Researcher: The target is an Rrf2 family transcriptional regulator from a Planctomycetota bacterium.

Target sequence: MLQITKRVDYALIALTHLALHPGERFSARGLAEAYHLSKPLMANVLKALVPEGLVRSVRGTKGGYELVADPAKVTVGRLVELLEGPLQLADCVGQGALDPLACQVTRVCPVKHSVFKIHLRIRDVLYGQSIADLARDASRPGESLPVVRSSSAYGGTP

Starting minibinder: SRRFERHLRAVMAEARQYYEYLAFEHGLEIDEEEMERFLQAEGEEFYEENARPPRGMVLRMERFSRELMKAIERIIEELRRRQQQ

Structure prediction before any mutation:
Amino acid sequence: MLQITKRVDYALIALTHLALHPGERFSARGLAEAYHLSKPLMANVLKALVPEGLVRSVRGTKGGYELVADPAKVTVGRLVELLEGPLQLADCVGQGALDPLACQVTRVCPVKHSVFKIHLRIRDVLYGQSIADLARDASRPGESLPVVRSSSAYGGTP
Amino acid sequence: SRRFERHLRAVMAEARQYYEYLAFEHGLEIDEEEMERFLQAEGEEFYEENARPPRGMVLRMERFSRELMKAIERIIEELRRRQQQ
């Protein structure tokens, strides 16, 4: 699967936004509206990030989500594996041992070492990109970002 | 939990492939039973210490994977010295 899922897209958008506004809280609804995204999916994604220590959820009128992890240490690879499970490039690499019947293919695959090398390079690329990197790219001169109302600054008004 | 066990199995599968890949890259012969005993011991130790649904599971898995790959590199380096003397 060489496609970033919608869940990962939403997480990247939300975490990048939070990294650009350190110490501020934003509701899932507010983020979804500002970026023209699904409100239920954004809420689901943000909720999934809480147990991993990436964001904190605060209830109430000044509530919302805020970034608590160091954005330089939150990688795209970690988010992919958090939301979609272990990285899986092909049946003969990564998750081959998860299905005992699939293991038979990995024993005789003539390209397994070459494909595994590619897997390692892709893994390095994903784990080499952080939310801090994405936030820097989003901050470049000439980039335009939506203005999103902070829950913590305005009493959590929707 | 099923998610923890599934993720751990994926980490162990990747580690096995890394071990085999490094041996292949250096033209080394490996004892598959010795490799499997090492990997099983590492995986069981991690499972016993982390089987309860811990917060930060993916981060703990990433740290474990990184240390496991470093251990494999040391094993391969020692094997390289022994088989190339």

Modeller: All structures and substitution effects here are computed predictions, not measurements.

Researcher: The first round changes binder Arg6 to Lys in helix 1, Arg55 to Glu in a loop and Leu59 to Val in helix 3. What happens?

Modeller: Predicted binding is much weaker. Leu59 originally rests against target Arg78, while both arginines only graze the target. The variant has no reliable placement, so the cause is unclear. The starting design remains the reference, our best so far.

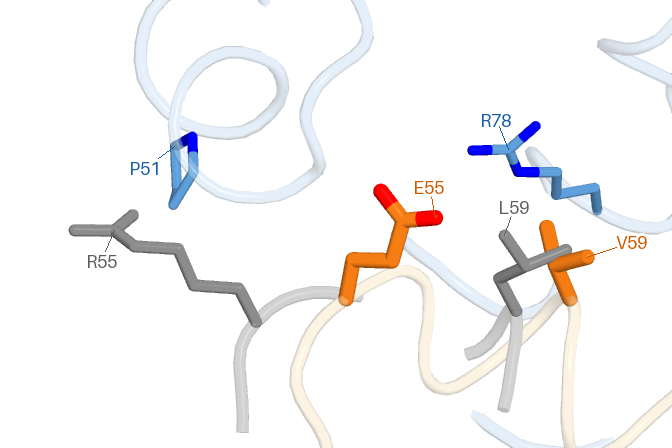
Leu59 to Val and Arg55 to Glu near target Pro51 and Arg78, with old side chains gray, new ones orange and target residues blue. Each close-up shows one of several predicted models, with close polar atoms joined by dashes; the discussion ignores those that don't recur across predictions.

Researcher: What about Glu14 to His in helix 1, with Gly56 to Thr in the loop?

Modeller: That comes out far behind, with no dependable pose. Glu14 forms a salt bridge with target Arg123 and a hydrogen bond with His119, while Gly56 bonds backbone to backbone with target Pro51. Losing the negative charge may hurt, though neither substitution is isolated.

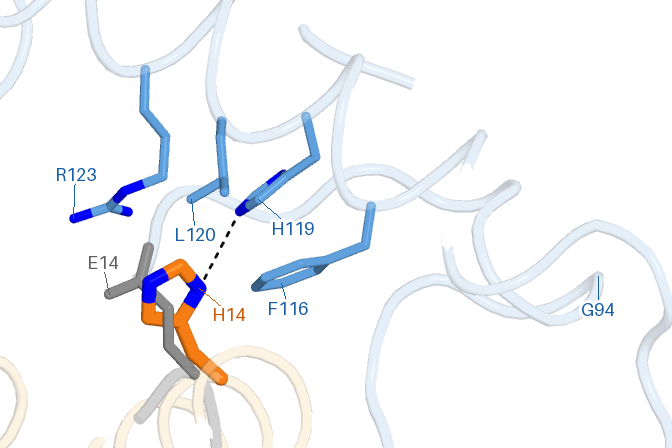
Glu14 to His near target Phe116, His119 and Arg123.

Researcher: And His7 to Tyr, Glu14 to Trp and, in helix 3, Glu62 to His?

Modeller: Predicted binding is weaker, and the placement uncertain. In the reference, His7 meets target Pro86 and Glu62 meets target Tyr127. Tryptophan cannot replace Glu14's salt bridge, which may contribute.

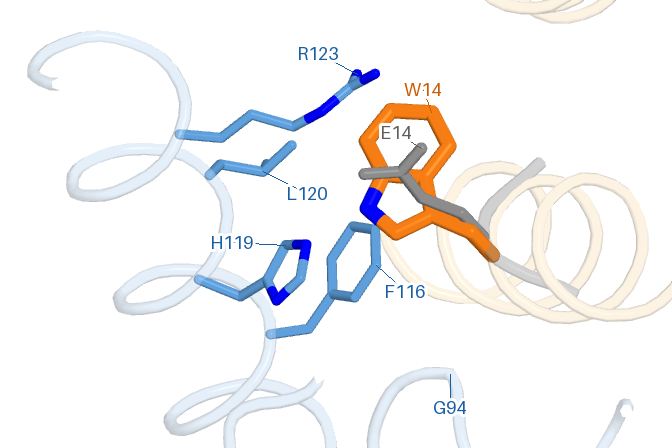
Glu14 to Trp beside target Phe116, His119 and Arg123.

Researcher: How do Arg9 to Asp and Glu20 to Ile fare in helix 1?

Modeller: They fall behind in the prediction. Arg9 lies against target Leu98, and Glu20 pairs with target Lys112. Shortening one and removing the other's charge could cost those contacts, but no trustworthy pose shows it.

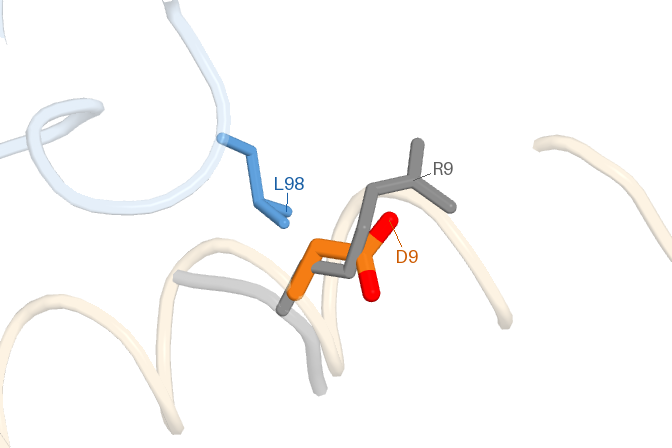
Arg9 to Asp near target Leu98.

Researcher: What of Leu59 to Glu and Gln83 to Arg in helix 3?

Modeller: Predicted binding is essentially unchanged, so the reference stays. Glu59 still leans on target Arg78 and adds a salt bridge, while binder Arg9 loses target Leu98. Position 83 makes no lasting contact either way.

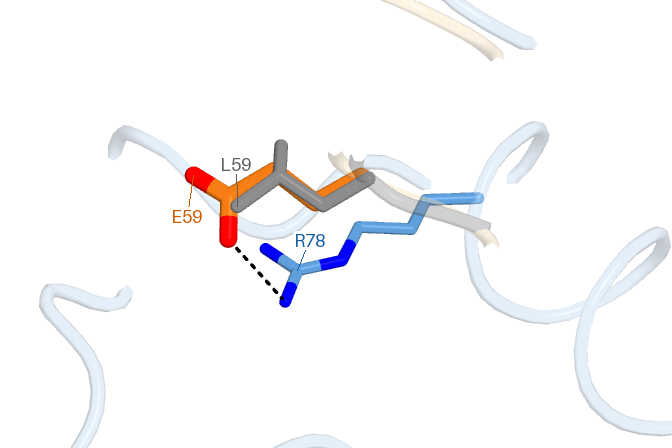
Leu59 to Glu beside target Arg78.

Researcher: Back in helix 1, Arg6 to Tyr and Tyr18 to Phe?

Modeller: The pair lands far behind, without a reliable placement. Tyr18 sits against target Phe116 and Leu120, and Arg6 skims the target loop around Pro86. Phenylalanine keeps the ring, so the missing hydroxyl or the new ring at 6 could be responsible.

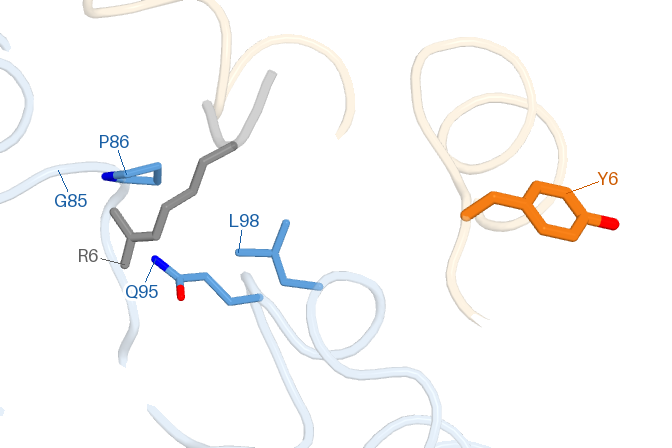
Arg6 to Tyr, overlaid on the reference pose, near target Gly85, Pro86, Gln95 and Leu98.

Researcher: Phe24 to Tyr in helix 1, with Gly56 to Lys?

Modeller: Predicted binding is stronger, and this becomes the reference. Tyr24 keeps the contact with target His113. Lys56 preserves the backbone bond to target Pro51 and adds packing against Glu52 and Gly53. Binder Ala13 also gains target Gly94, and Leu59's backbone bonds to target Glu52. The broader contact plausibly helps, though neither substitution earns sole credit.

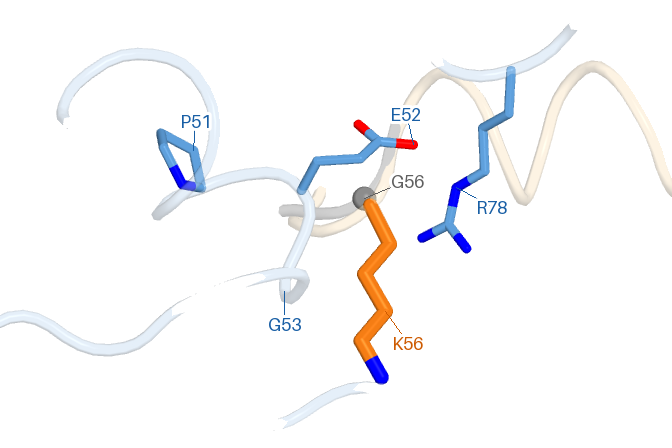
Gly56 to Lys near target Pro51, Glu52 and Gly53.

Researcher: What follows from Glu20 to Arg and Tyr21 to Gln in helix 1?

Modeller: Much weaker predicted binding, with no settled pose. Arginine puts a positive charge where Glu20 pairs with target Lys112. Glutamine offers less nonpolar surface where Tyr21 covers target His113, Phe116, Lys117 and Leu120. Either could hurt.

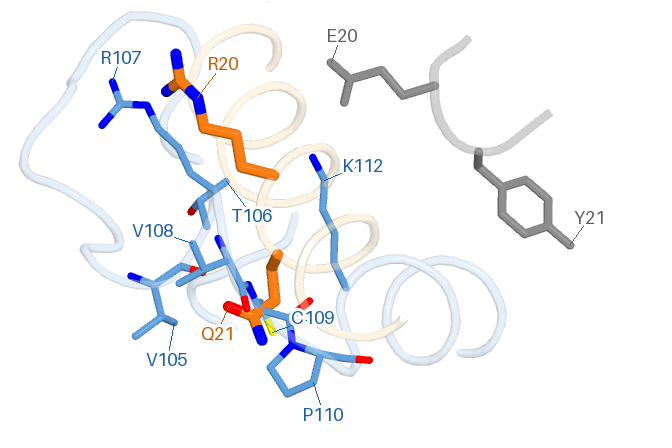
Tyr21 to Gln and Glu20 to Arg, overlaid on the reference pose, near target Val105 through Pro110 and Lys112.

Researcher: And Ala10 to Gln with Tyr18 to Ser, on the same helix?

Modeller: This also comes out far behind and cannot be placed reliably. Glutamine may crowd target Pro86, where the small Ala10 fits, and serine probably cannot cover target Phe116 and Leu120 as tyrosine does.

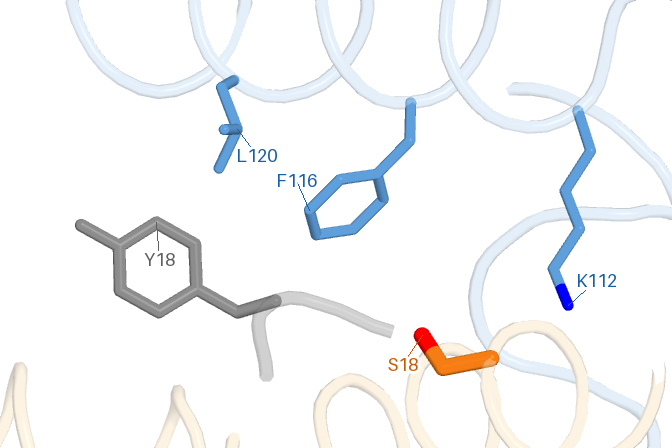
Tyr18 to Ser, overlaid on the reference pose, near target Lys112, Phe116 and Leu120.

Researcher: How about Tyr21 to Leu, with Met57 to Arg in helix 3?

Modeller: They come out ahead in the prediction, and both carry forward. Leu21 keeps target His113, Phe116 and Lys117 but gives up Leu120. Position 57 still bonds to target Glu52 through its backbone. Binder Glu25 gains a salt bridge with target Lys117, perhaps because leucine leaves room, while binder Arg3 loses its hydrogen bond to target Leu82's backbone.

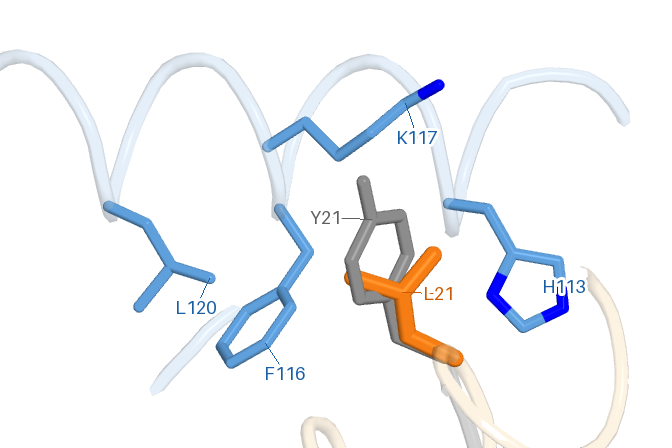
Tyr21 to Leu near target His113, Phe116, Lys117 and Leu120.

Researcher: Val58 to Ile and Leu59 to Gln, neighbours in helix 3?

Modeller: Predicted binding is far weaker. Both keep their backbone bonds to target Glu52. Ile58 holds target Glu81 and Leu82 but loses Arg78, which Gln59 still touches, and binder Arg3 regains its bond. These small shifts do not explain so large a drop.

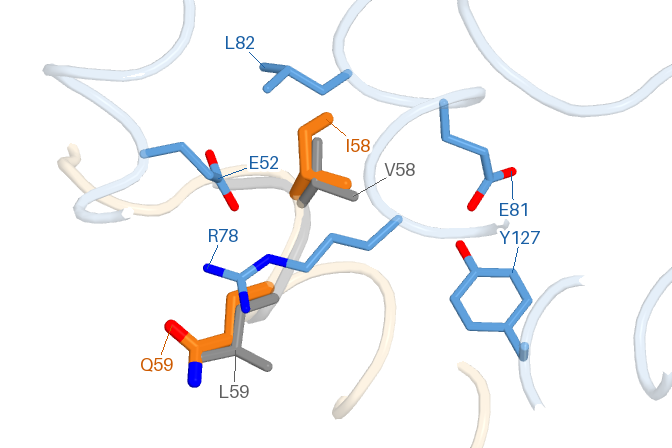
Val58 to Ile and Leu59 to Gln near target Glu52, Arg78, Glu81 and Leu82.

Researcher: What about Arg57 to Met, Val58 to Ile and Met69 to Lys, all in helix 3?

Modeller: That combination comes out ahead and becomes the reference. Met57 keeps the backbone bond, and Ile58 retains all of valine's partners, including target Arg78. Binder Arg3 recovers its bond and His7 gains target Gly85, while binder Gln17 loses target Val93. Position 69, previously without steady contact, now puts a positive charge near target Arg123, which is normally unfavorable. No substitution is isolated, but Ile58 is tolerated here, casting suspicion on Gln59 in the previous round.

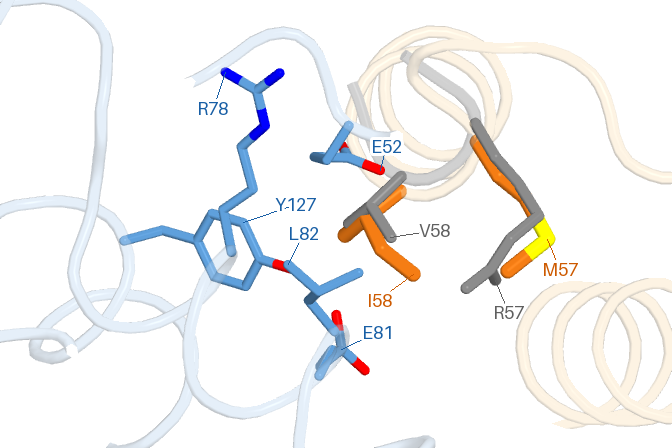
Val58 to Ile and Arg57 to Met near target Glu52, Arg78, Glu81 and Leu82.

Researcher: Then Ala13 to Ser in helix 1, with Leu21 to Tyr and Ile58 to Val?

Modeller: The prediction puts them behind. Ala13 nestles against target Gly94, whereas the more polar serine only brushes that loop. Tyr21 regains target Leu120, and Val58 keeps the same partners. Looser packing at 13 may matter, but so may either reversion.

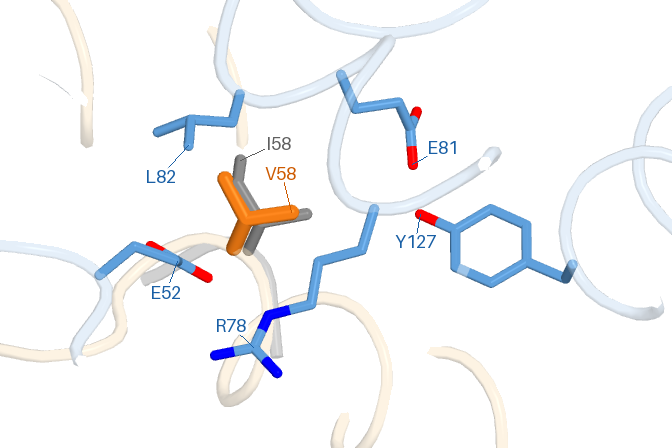
Ile58 to Val beside target Glu52, Arg78, Glu81 and Leu82.

Researcher: Arg16 to Ile and Gln17 to Phe in helix 1?

Modeller: Predicted binding weakens. Position 16 moves from target Cys103 to Pro100 and Leu101, and Phe17 keeps target Phe116 while adding Thr106. Binder Glu14 loses its hydrogen bond and packing with target His119, so the new hydrophobic contacts may come at a neighbour's expense.

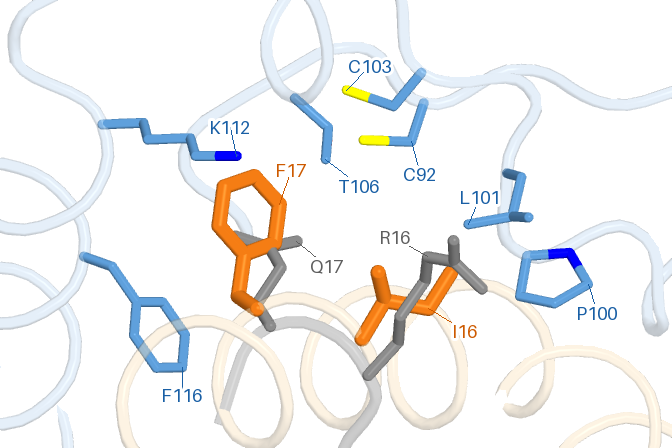
Gln17 to Phe and Arg16 to Ile near target Pro100, Leu101, Cys103, Thr106 and Phe116.

Researcher: What do His7 to Arg and Ile58 to Tyr do?

Modeller: They come out far behind. Arg7 keeps target Gly85 and Pro86, and trades packing against Glu81 for a hydrogen bond to its backbone. Tyr58 loses target Arg78 and Glu81, suggesting the ring fits poorly. Binder Arg3 also loses its bond, and Glu14's packing shifts from target His119 to Arg123.

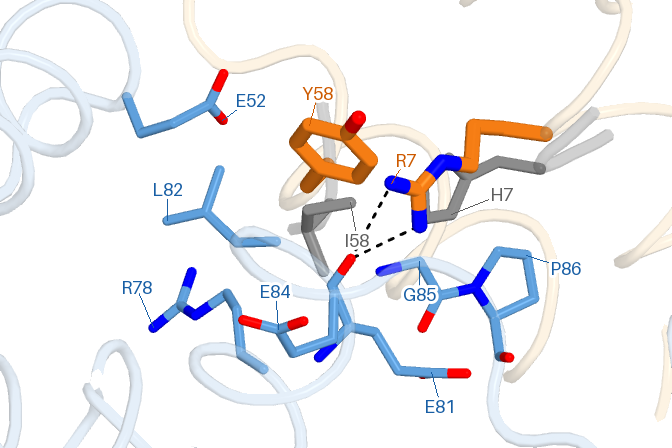
Ile58 to Tyr and His7 to Arg near target Arg78, Glu81, Leu82 and Pro86.

Researcher: And Gln17 to Met with Glu62 to Gln?

Modeller: The prediction is about level, so neither is kept. Met17 adds target Val93 to its Phe116 contact. Gln62 stays against target Tyr127 and hydrogen-bonds to Glu81 and Arg123, while binder Glu14 loses packing with target His119. Extra contacts need not strengthen predicted binding.

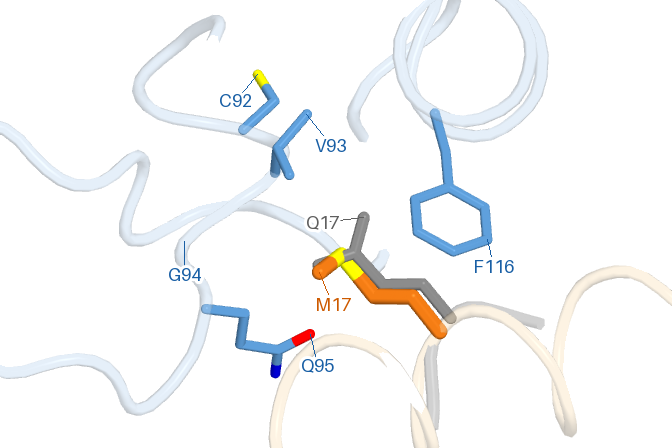
Gln17 to Met near target Val93 and Phe116.

Researcher: How do Ala13 to Leu and Leu21 to Arg fare?

Modeller: Predicted binding is much weaker, with no dependable pose. Leucine may be too bulky where Ala13 meets target Gly94. Arginine brings positive charge where Leu21 lies against target His113, Phe116 and Lys117, and could repel that lysine.

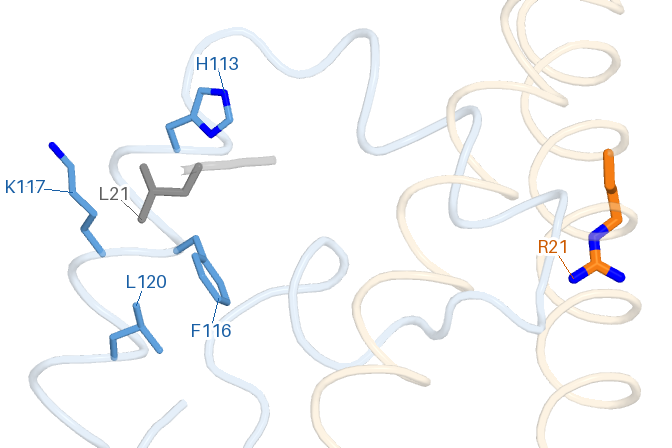
Leu21 to Arg, overlaid on the reference pose, near target His113, Phe116 and Lys117.

Researcher: Which design is best overall?

Modeller: The reference from round twelve, whose predicted binding is far stronger than the starting design's. It carries Tyr21 to Leu, Phe24 to Tyr, Gly56 to Lys, Val58 to Ile and Met69 to Lys.

Final sequence: SRRFERHLRAVMAEARQYYELLAYEHGLEIDEEEMERFLQAEGEEFYEENARPPRKMILRMERFSRELKKAIERIIEELRRRQQQ

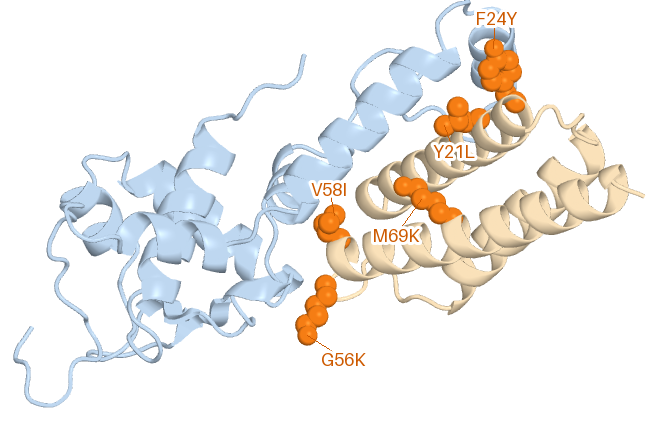
The final complex, with the target pale blue, the binder pale orange and side chains that differ from the start as orange spheres.

Researcher: What does this target want from a binder?

Modeller: Along binder helix 1, the predictions favor small residues at 10 and 13 against target Pro86 and Gly94, and glutamate at 14 for target His119 and Arg123. Binder Tyr18, Leu21 and Tyr24 supply aromatic or aliphatic cover for the target helix around Phe116, with binder Glu25 pairing with target Lys117.

At binder positions 56 to 59, they favor backbone hydrogen bonds to target Pro51 and Glu52, with lysine at 56, a branched aliphatic residue at 58 and leucine or glutamate at 59.

They argue against bulk at 10 or 13, losing the acid at 14 or 20, replacing Tyr18, glutamine or arginine at 21, tyrosine at 58, and valine or glutamine at 59. Because every round combines substitutions, each of these preferences remains an inference.